Target, an Mrr domain-containing type IV restriction endonuclease protein from a Candidatus Lokiarchaeota archaeon (possibly just one domain): MNQKLEDLVKKYMMKKYLYKELDEAVRGNSGHKWNFDAIVRHNDERFGIFIKDWNRSIGVNQVRLIEKACIDMGFQGGVIVGNMFSSHAKNYGKAKGVQIVTRSELIMKSRFS

Starting binder, a 63-residue minibinder: SKYFFLPFLISLLPPKEQKIAEKALRKARRAEKKGDYKKAKKYYDFIQKKYDAFQEKAEKEFQ

Predicted complex (target, then binder):
Amino acid sequence: MNQKLEDLVKKYMMKKYLYKELDEAVRGNSGHKWNFDAIVRHNDERFGIFIKDWNRSIGVNQVRLIEKACIDMGFQGGVIVGNMFSSHAKNYGKAKGVQIVTRSELIMKSRFS
Amino acid sequence: SKYFFLPFLISLLPPKEQKIAEKALRKARRAEKKGDYKKAKKYYDFIQKKYDAFQEKAEKEFQ
Repeated sequence: MNQKLEDLVKKYMMKKYLYKELDEAVRGNSGHKWNFDAIVRHNDERFGIFIKDWNRSIGVNQVRLIEKACIDMGFQGGVIVGNMFSSHAKNYGKAKGVQIVTRSELIMKSRFS
Repeated sequence: SKYFFLPFLISLLPPKEQKIAEKALRKARRAEKKGDYKKAKKYYDFIQKKYDAFQEKAEKEFQ
């Protein structure tokens, strides 16, 4: 109903993946610190996770940010989870391999379980 | 590559669509093992398109 987006993501990720929530910034190869909400490991590959529980559209700048962060961390890619995304953000993510997931999909999936 | 986390996206699909996408993923991985990257890409793109359609439907139903 009013479940936090972070809890919804955790529910689906932990069944199959090594999912580690983060509450502190992590240092990348450049020395820059990045604020991932979680890191996922699968088959020795690592993926960065942004979770943006915003009441407004997530713009392309957030997608660029996770892309840049994942490159600097040496991650295989990133997933950004949110409520709403602009068309520009969605198109950029598809072009750059940042996977976009919405609350609506997670809620809809819960109805099939 | 940009297709590396498809298993998570597939897990979000409705059961029937999920089974179709899982079969496509196996075919893509088998094609990659054989070096047929054109065929692998075709199956990966199919999975992504199926997820995109689901995402669009979900957004419309919960707006």

The site spans a target sheet, including Phe47, Val79 and Gln99 to Thr102, and neighboring helices bearing Met13, Lys90, Lys94 and Ser104 to Phe112. The binder meets it mainly with its N-terminal loop and its first and third helices. All complexes here are modeled, and all binding outcomes are predictions drawn from them, not measurements. Each design adds substitutions to the working design, the best binder so far.

Q: Should I worry about what Pro7Gly and Glu59Ser do to binding?

A: Yes, binding is predicted to worsen. In the third helix, Glu59 forms a salt bridge with target Lys90 and rests on Thr102, whereas serine only grazes Ser104. First-helix Gly7, like the proline, makes little contact. The missing charge pair and glycine's flexibility could both contribute.

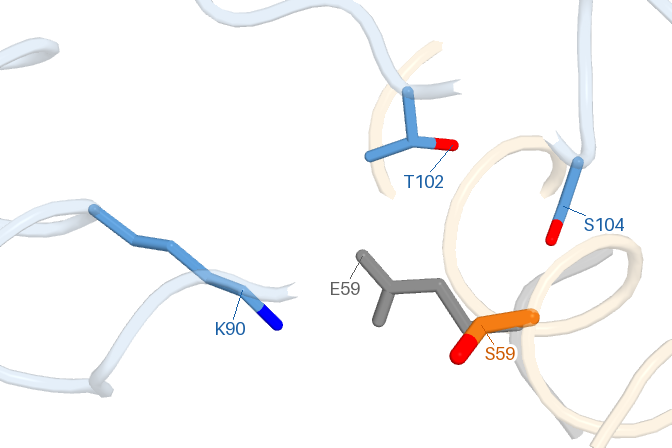
Glu59Ser near target Lys90, Thr102 and Ser104, with the old side chain gray, the new one orange and the target's residues blue. Each close-up shows one of several predicted models, with close polar atoms joined by dashes; some don't hold up in repeat predictions, and the text doesn't count them.

Q: What's the likely effect of Phe4Tyr?

A: Likely a gain in binding. In the N-terminal loop, Phe4 only brushes the target, but tyrosine settles against target Glu45, Phe47 and Gln76. Its hydroxyl plausibly suits this partly polar patch while the ring supplies packing. Tyr4 joins the working design.

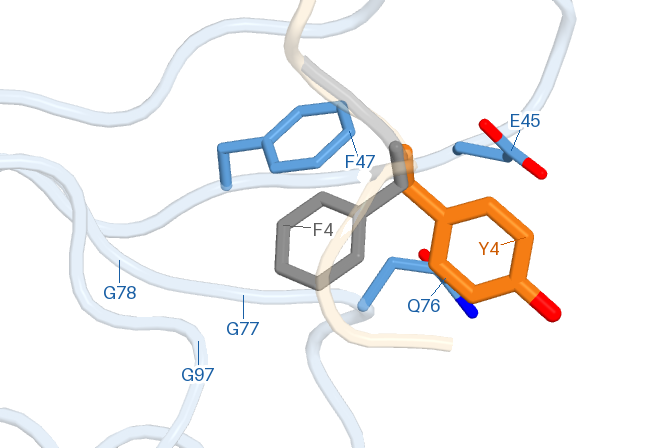
Phe4Tyr with target Glu45, Phe47, Gln76 and Gly97.

Q: Following Pro7Phe and Leu12Phe, how does the binder compare with the working design?

A: It is predicted to bind worse. Phe7 reaches target Tyr17, His42 and Phe47, while Phe12 trades leucine's contact with target Val101 for Tyr12 and Glu105. Binder Phe5, however, loses target Met13, Tyr17 and Val40. The added first-helix bulk may displace a ring that already fits.

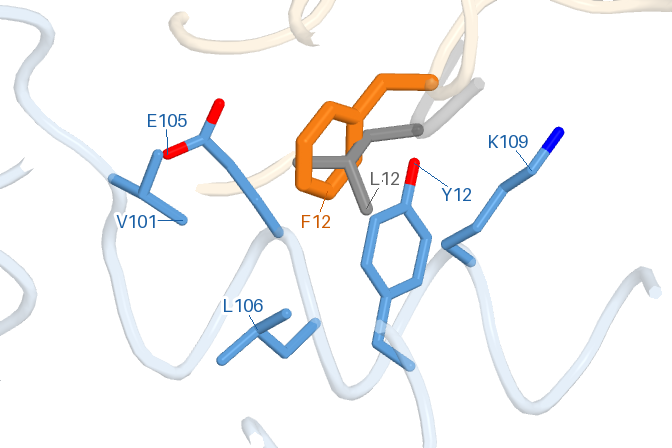
Leu12Phe with target Tyr12, Val101, Glu105, Leu106 and Lys109.

Q: Do Leu9His and Phe54Arg strengthen or weaken the complex?

A: They weaken it greatly in the prediction. His9 keeps leucine's packing on target Gln99 and adds a hydrogen bond. In the third helix, Phe54 lies across target Glu105 and Met108, but arginine retains only Met108. A flexible, charged chain may cover this surface poorly, though neither substitution is tested alone.

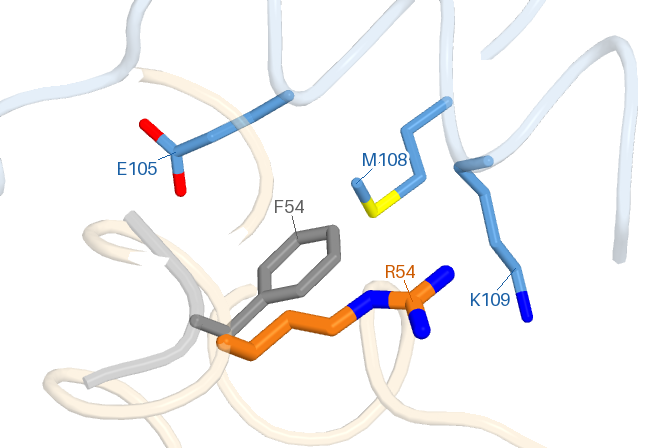
Phe54Arg with target Glu105, Met108 and Lys109.

Q: Are Tyr4Val and Gln18Tyr likely to strengthen binding?

A: No, they probably weaken it. Val4 touches the same target residues as tyrosine, and second-helix Tyr18 finds no steady partner where glutamine had fleeting ones. Binder Phe5 loses target Met13 and Tyr17, so the smaller valine may support the loop less well.

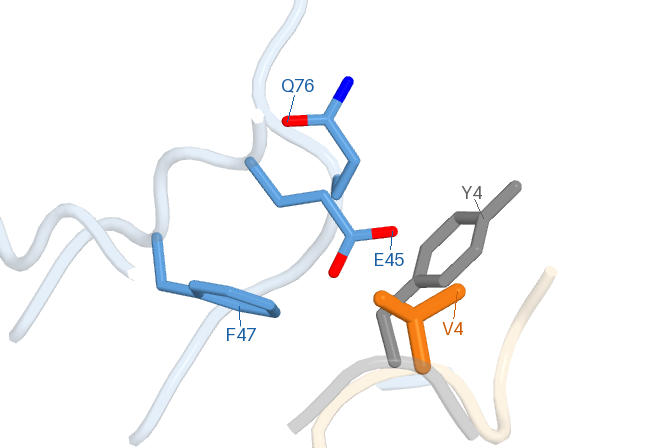
Tyr4Val with target Glu45, Phe47 and Gln76.

Q: Would Ser11Val, Tyr51Thr and Glu59Ile count as affinity-maturing?

A: No, predicted affinity falls sharply, and the binder has no reliable placement. Previously, Ser11 makes a backbone hydrogen bond to target Lys109, Tyr51 hydrogen-bonds to target Glu105, and Glu59 pairs with target Lys90. All the replacements are beta-branched, which helices tolerate poorly, so both shape and polar contacts may suffer.

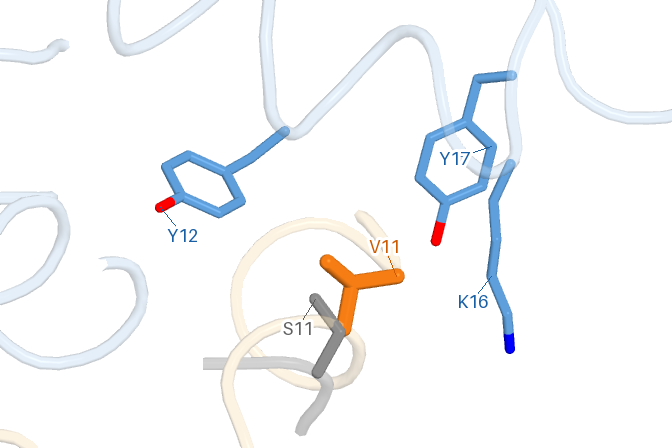
Ser11Val near target Tyr12, Lys16 and Tyr17.

Q: Is there cause for concern about Lys2Phe, Gln18Arg and Glu56Lys?

A: No, predicted binding stays about the same. Loop residue Lys2 touches target Gly97 and hydrogen-bonds to the Lys94 backbone; phenylalanine instead nestles among target Glu67, Cys70, Ile71, Gln76, Gly77, Gly97 and Val98. Binder Tyr3 takes over target Glu45 and Gln76 as Tyr4 leaves them. Arg18 sits near the like-charged target Lys109, and position 56 stays out of contact. Gains and losses may cancel, and the working design is unchanged.

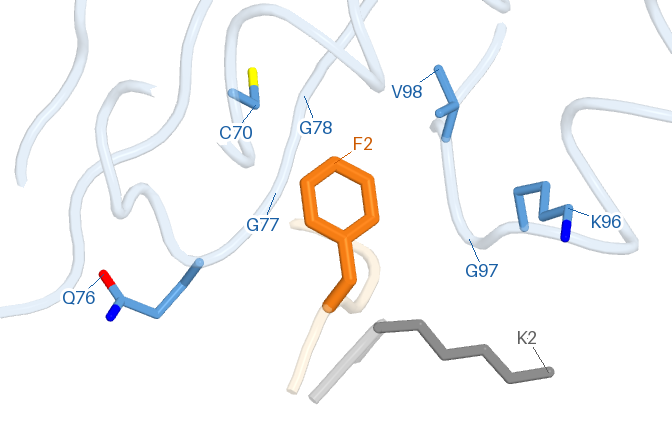
Lys2Phe, with the old binder laid onto the new pose, near target Cys70, Gln76, Gly97 and Val98.

Q: What should we expect from Ala58Met, Glu59Leu and Glu61Tyr?

A: Likely a large loss in binding, with no dependable pose to inspect. Ala58 sits against target Ser104, Glu105 and Met108, where methionine may not fit. The other substitutions remove third-helix glutamates that pair with target Lys90 and Arg111.

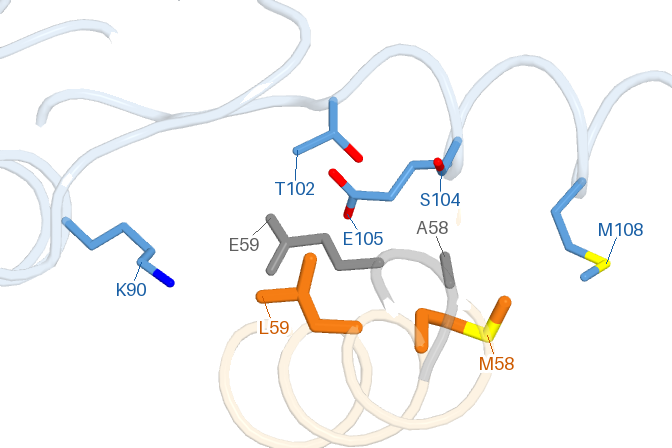
Ala58Met and Glu59Leu with target Lys90, Thr102, Ser104, Glu105 and Met108.

Q: With Lys2Phe, Leu6Phe and Pro7Asp, how does the binder compare with the working design?

A: It is predicted to bind better. Phe2 again occupies the pocket by target Cys70 and Ile71, with the same handover from binder Tyr4 to Tyr3. Asp7 improves on proline's glancing contact, touching target His42 and making a backbone hydrogen bond to Tyr17. Phe6 has no steady partner. Since Phe2 also appears in a neutral design, it cannot simply take the credit. All three substitutions are carried forward.

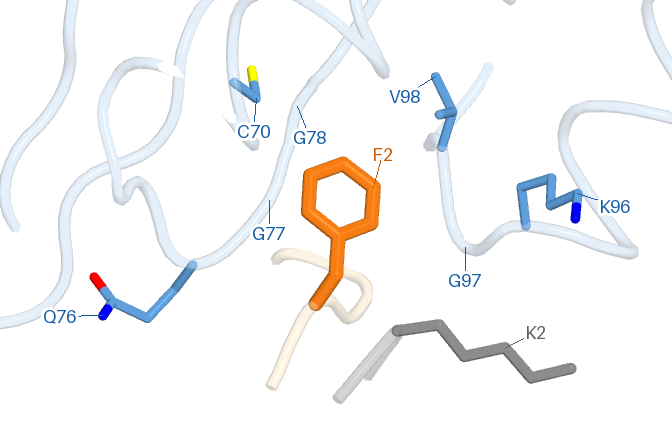
Lys2Phe, with the old binder laid onto the new pose, beside target Cys70, Gln76, Gly77 and Val98.

Q: Does Tyr51Arg strengthen or weaken the complex?

A: It weakens the modeled complex. Both side chains hydrogen-bond to the backbone of target Ile100, and arginine turns the hydrogen bond with target Glu105 into a salt bridge. Binder Phe5, meanwhile, loses its backbone hydrogen bond to target Gln99. The contacts do not clearly explain the loss, but exposed salt bridges often yield little because both charges must shed water.

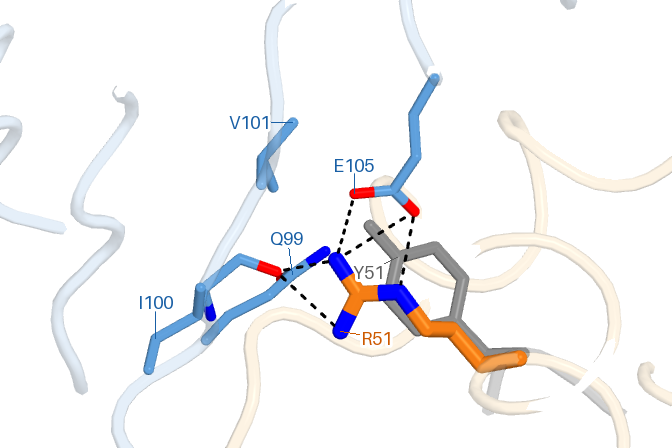
Tyr51Arg with target Gln99, Ile100, Val101 and Glu105.

Q: Are Asp7Gln, Phe8Ser and Leu9Asn likely to strengthen binding?

A: No, they probably weaken it severely, and the modeled placement becomes uncertain. Phe8 normally lies on target Met13 and Tyr17, Leu9 on target Gln99, and Asp7 on target His42. Small polar replacements at 8 and 9 presumably strip the first helix of much of its hydrophobic face.

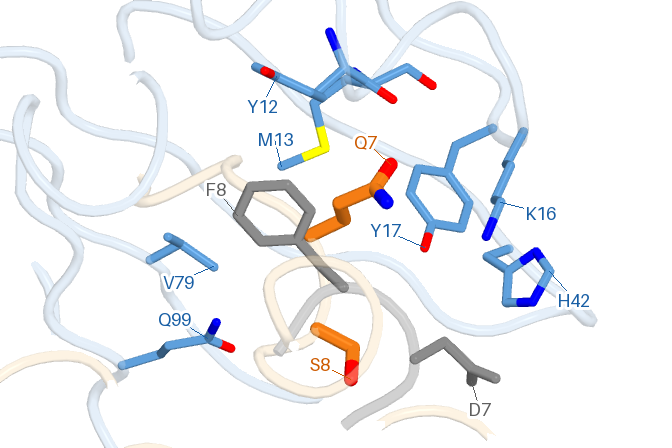
Phe8Ser and Asp7Gln, with the variant laid onto the earlier design's pose, near target Met13, Tyr17 and His42.

Q: Would Gln18Arg and Phe62Leu be considered affinity-maturing?

A: Yes, predicted affinity rises. Near the end of the third helix, Leu62 keeps phenylalanine's packing on target Ser104, Ile107 and Met108 but gives up Arg111. Arg18 exchanges a hydrogen bond to target Lys109 for a like-charge approach. Binder Leu12 gains contact with target Leu106, which may reflect better seating, but the contacts otherwise leave the gain unexplained. Both substitutions enter the working design.

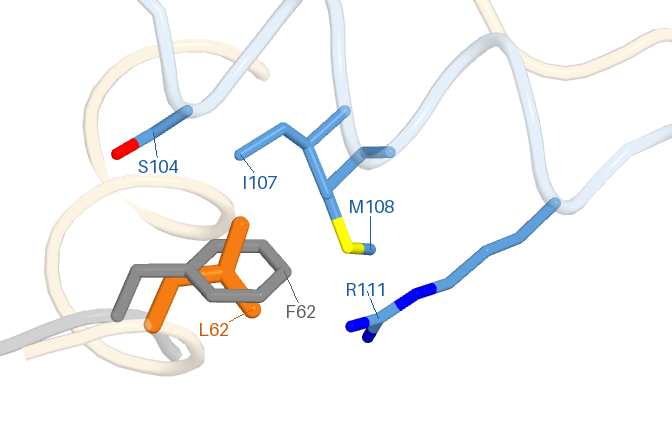
Phe62Leu with target Ser104, Ile107, Met108 and Arg111.

Q: Should Phe8Met and Ser11Trp worry me?

A: Yes, binding is expected to worsen. Met8 keeps target Met13 and reaches Val79 and Gln99, but loses phenylalanine's packing and backbone hydrogen bond with Tyr17. Trp11 spreads over target Tyr12, Lys16 and Tyr17. Binder Phe5 loses target Met13, Val79 and its bond to Gln99, again suggesting that new first-helix contacts can come at its expense.

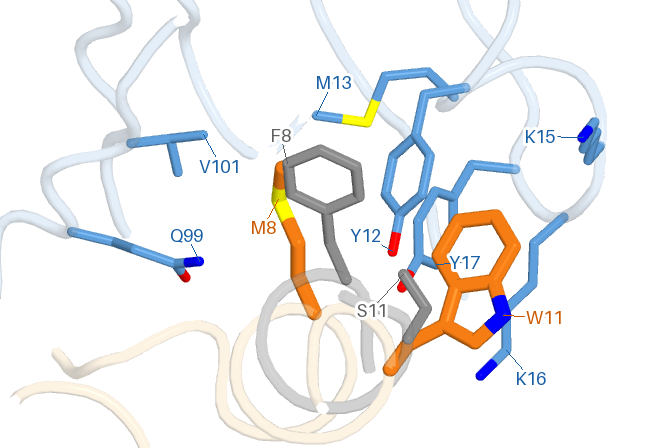
Phe8Met and Ser11Trp with target Tyr12, Met13, Lys16, Tyr17 and Gln99.

Q: What's the likely effect of Lys38Glu, Phe46Tyr and Tyr51Arg?

A: Likely a large loss in binding. Third-helix positions 38 and 46 have no steady target contact before or after. Arg51 again bridges to target Glu105, while backbone hydrogen bonds from binder Phe5 to target Gln99 and binder Asp7 to target Tyr17 disappear. The size of the loss is unexplained; effects on the binder's own fold are possible.

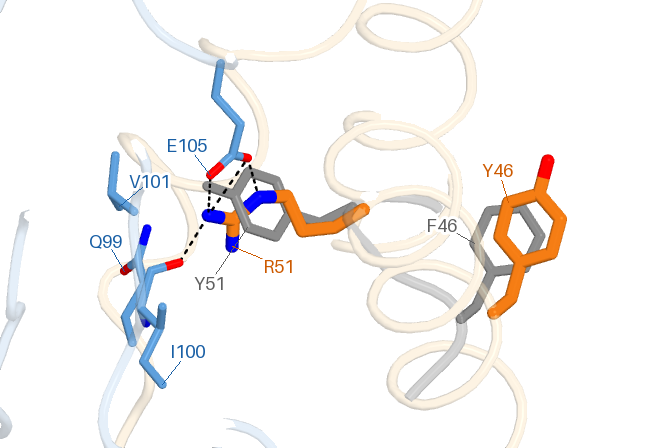
Tyr51Arg and Phe46Tyr with target Gln99, Ile100, Val101 and Glu105.

Q: Following Arg26Lys, Gln48Ala and Tyr51Arg, how does the binder measure up to the working design?

A: It is predicted to bind better. Second-helix position 26 stays off the interface, and Ala48 drops glutamine's faint contact with target Lys94. Arg51 keeps the hydrogen bond to the target Ile100 backbone but leaves Glu105, and binder Gln55 gains packing on target Thr102. Arginine hurts alone in an earlier background, so its effect may depend on its neighbors; the contacts do not settle this. All three substitutions are retained.

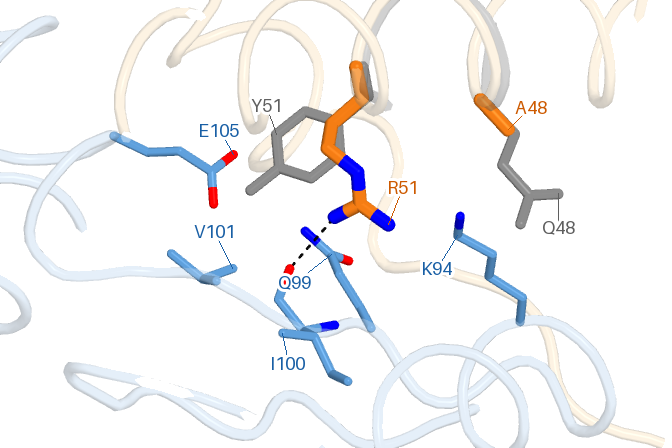
Tyr51Arg and Gln48Ala with target Lys94, Gln99, Ile100 and Glu105.

Q: Do Phe2Tyr and Tyr4Gln strengthen or weaken the complex?

A: They are predicted to weaken it greatly. Tyr2 leaves phenylalanine's pocket and merely skims target Gly97, perhaps because its hydroxyl is hard to bury there. Gln4 hydrogen-bonds to target Gln99 but loses tyrosine's packing on Val98. Binder Tyr3 also lets go of target Glu45 and Gln76, so much of the loop's grip is gone.

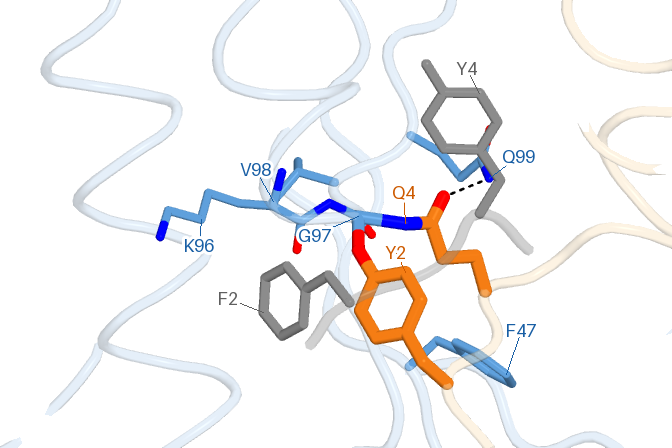
Phe2Tyr and Tyr4Gln, with the old binder laid onto the new pose, near target Gly97, Val98 and Gln99.

Q: Are Tyr4Val and Phe54Thr likely to strengthen binding?

A: No, they probably weaken it substantially. Val4 keeps target Gly97 and Gln99 but loses Val98. Phe54 covers target Glu105, Met108 and Phe112, whereas threonine has no steady contact. Both replacements appear too short to stand in for the rings.

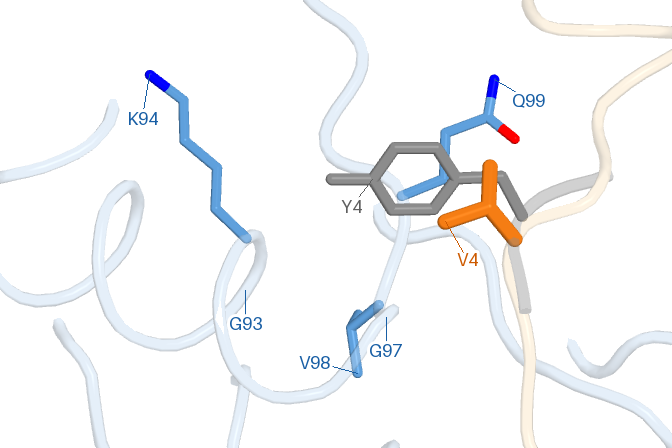
Tyr4Val with target Gly93, Lys94, Gly97, Val98 and Gln99.

The best design overall carries Lys2Phe, Phe4Tyr, Leu6Phe, Pro7Asp, Gln18Arg, Arg26Lys, Gln48Ala, Tyr51Arg and Phe62Leu. It is predicted to bind far better than the starting binder, with a confidently modeled interface.

Its sequence: SFYYFFDFLISLLPPKERKIAEKALKKARRAEKKGDYKKAKKYYDFIAKKRDAFQEKAEKELQ

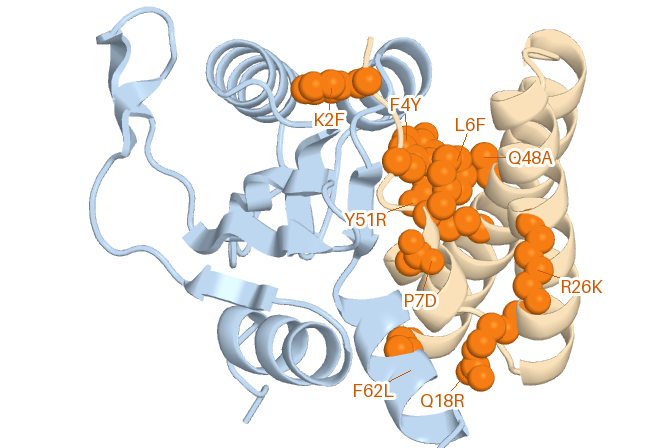
The whole final complex, with the target pale blue, the binder pale orange and side chains that differ from the start as orange spheres.

For this target, the predictions favor an aromatic N-terminal loop: binder Phe2 in the pocket by target Cys70 and Ile71, Tyr3 against target Glu45 and Gln76, and Tyr4 along target Gly97 to Gln99. Binder Phe5 and Phe8 cover the hydrophobic patch around target Met13 and Tyr17, supported by Asp7 and the leucines at 9 and 12.

On the binder's third helix, they favor Phe54, a small Ala58 and Leu62 around target Met108. Polar partners flank these: binder Asp52 for target Lys94, Glu59 for target Lys90, and Gln55 for target Glu105 and the Ile100 backbone. Position 51 also hydrogen-bonds to that backbone, with arginine favored in only one combination.

The predictions disfavor replacing the rings at binder positions 4, 8 and 54 with non-aromatic residues, adding a hydroxyl to Phe2, crowding the first helix, or removing Glu59, although these lessons come from combined substitutions. An extra contact or salt bridge is no assurance of better predicted binding, especially when binder Phe5 loses its hold.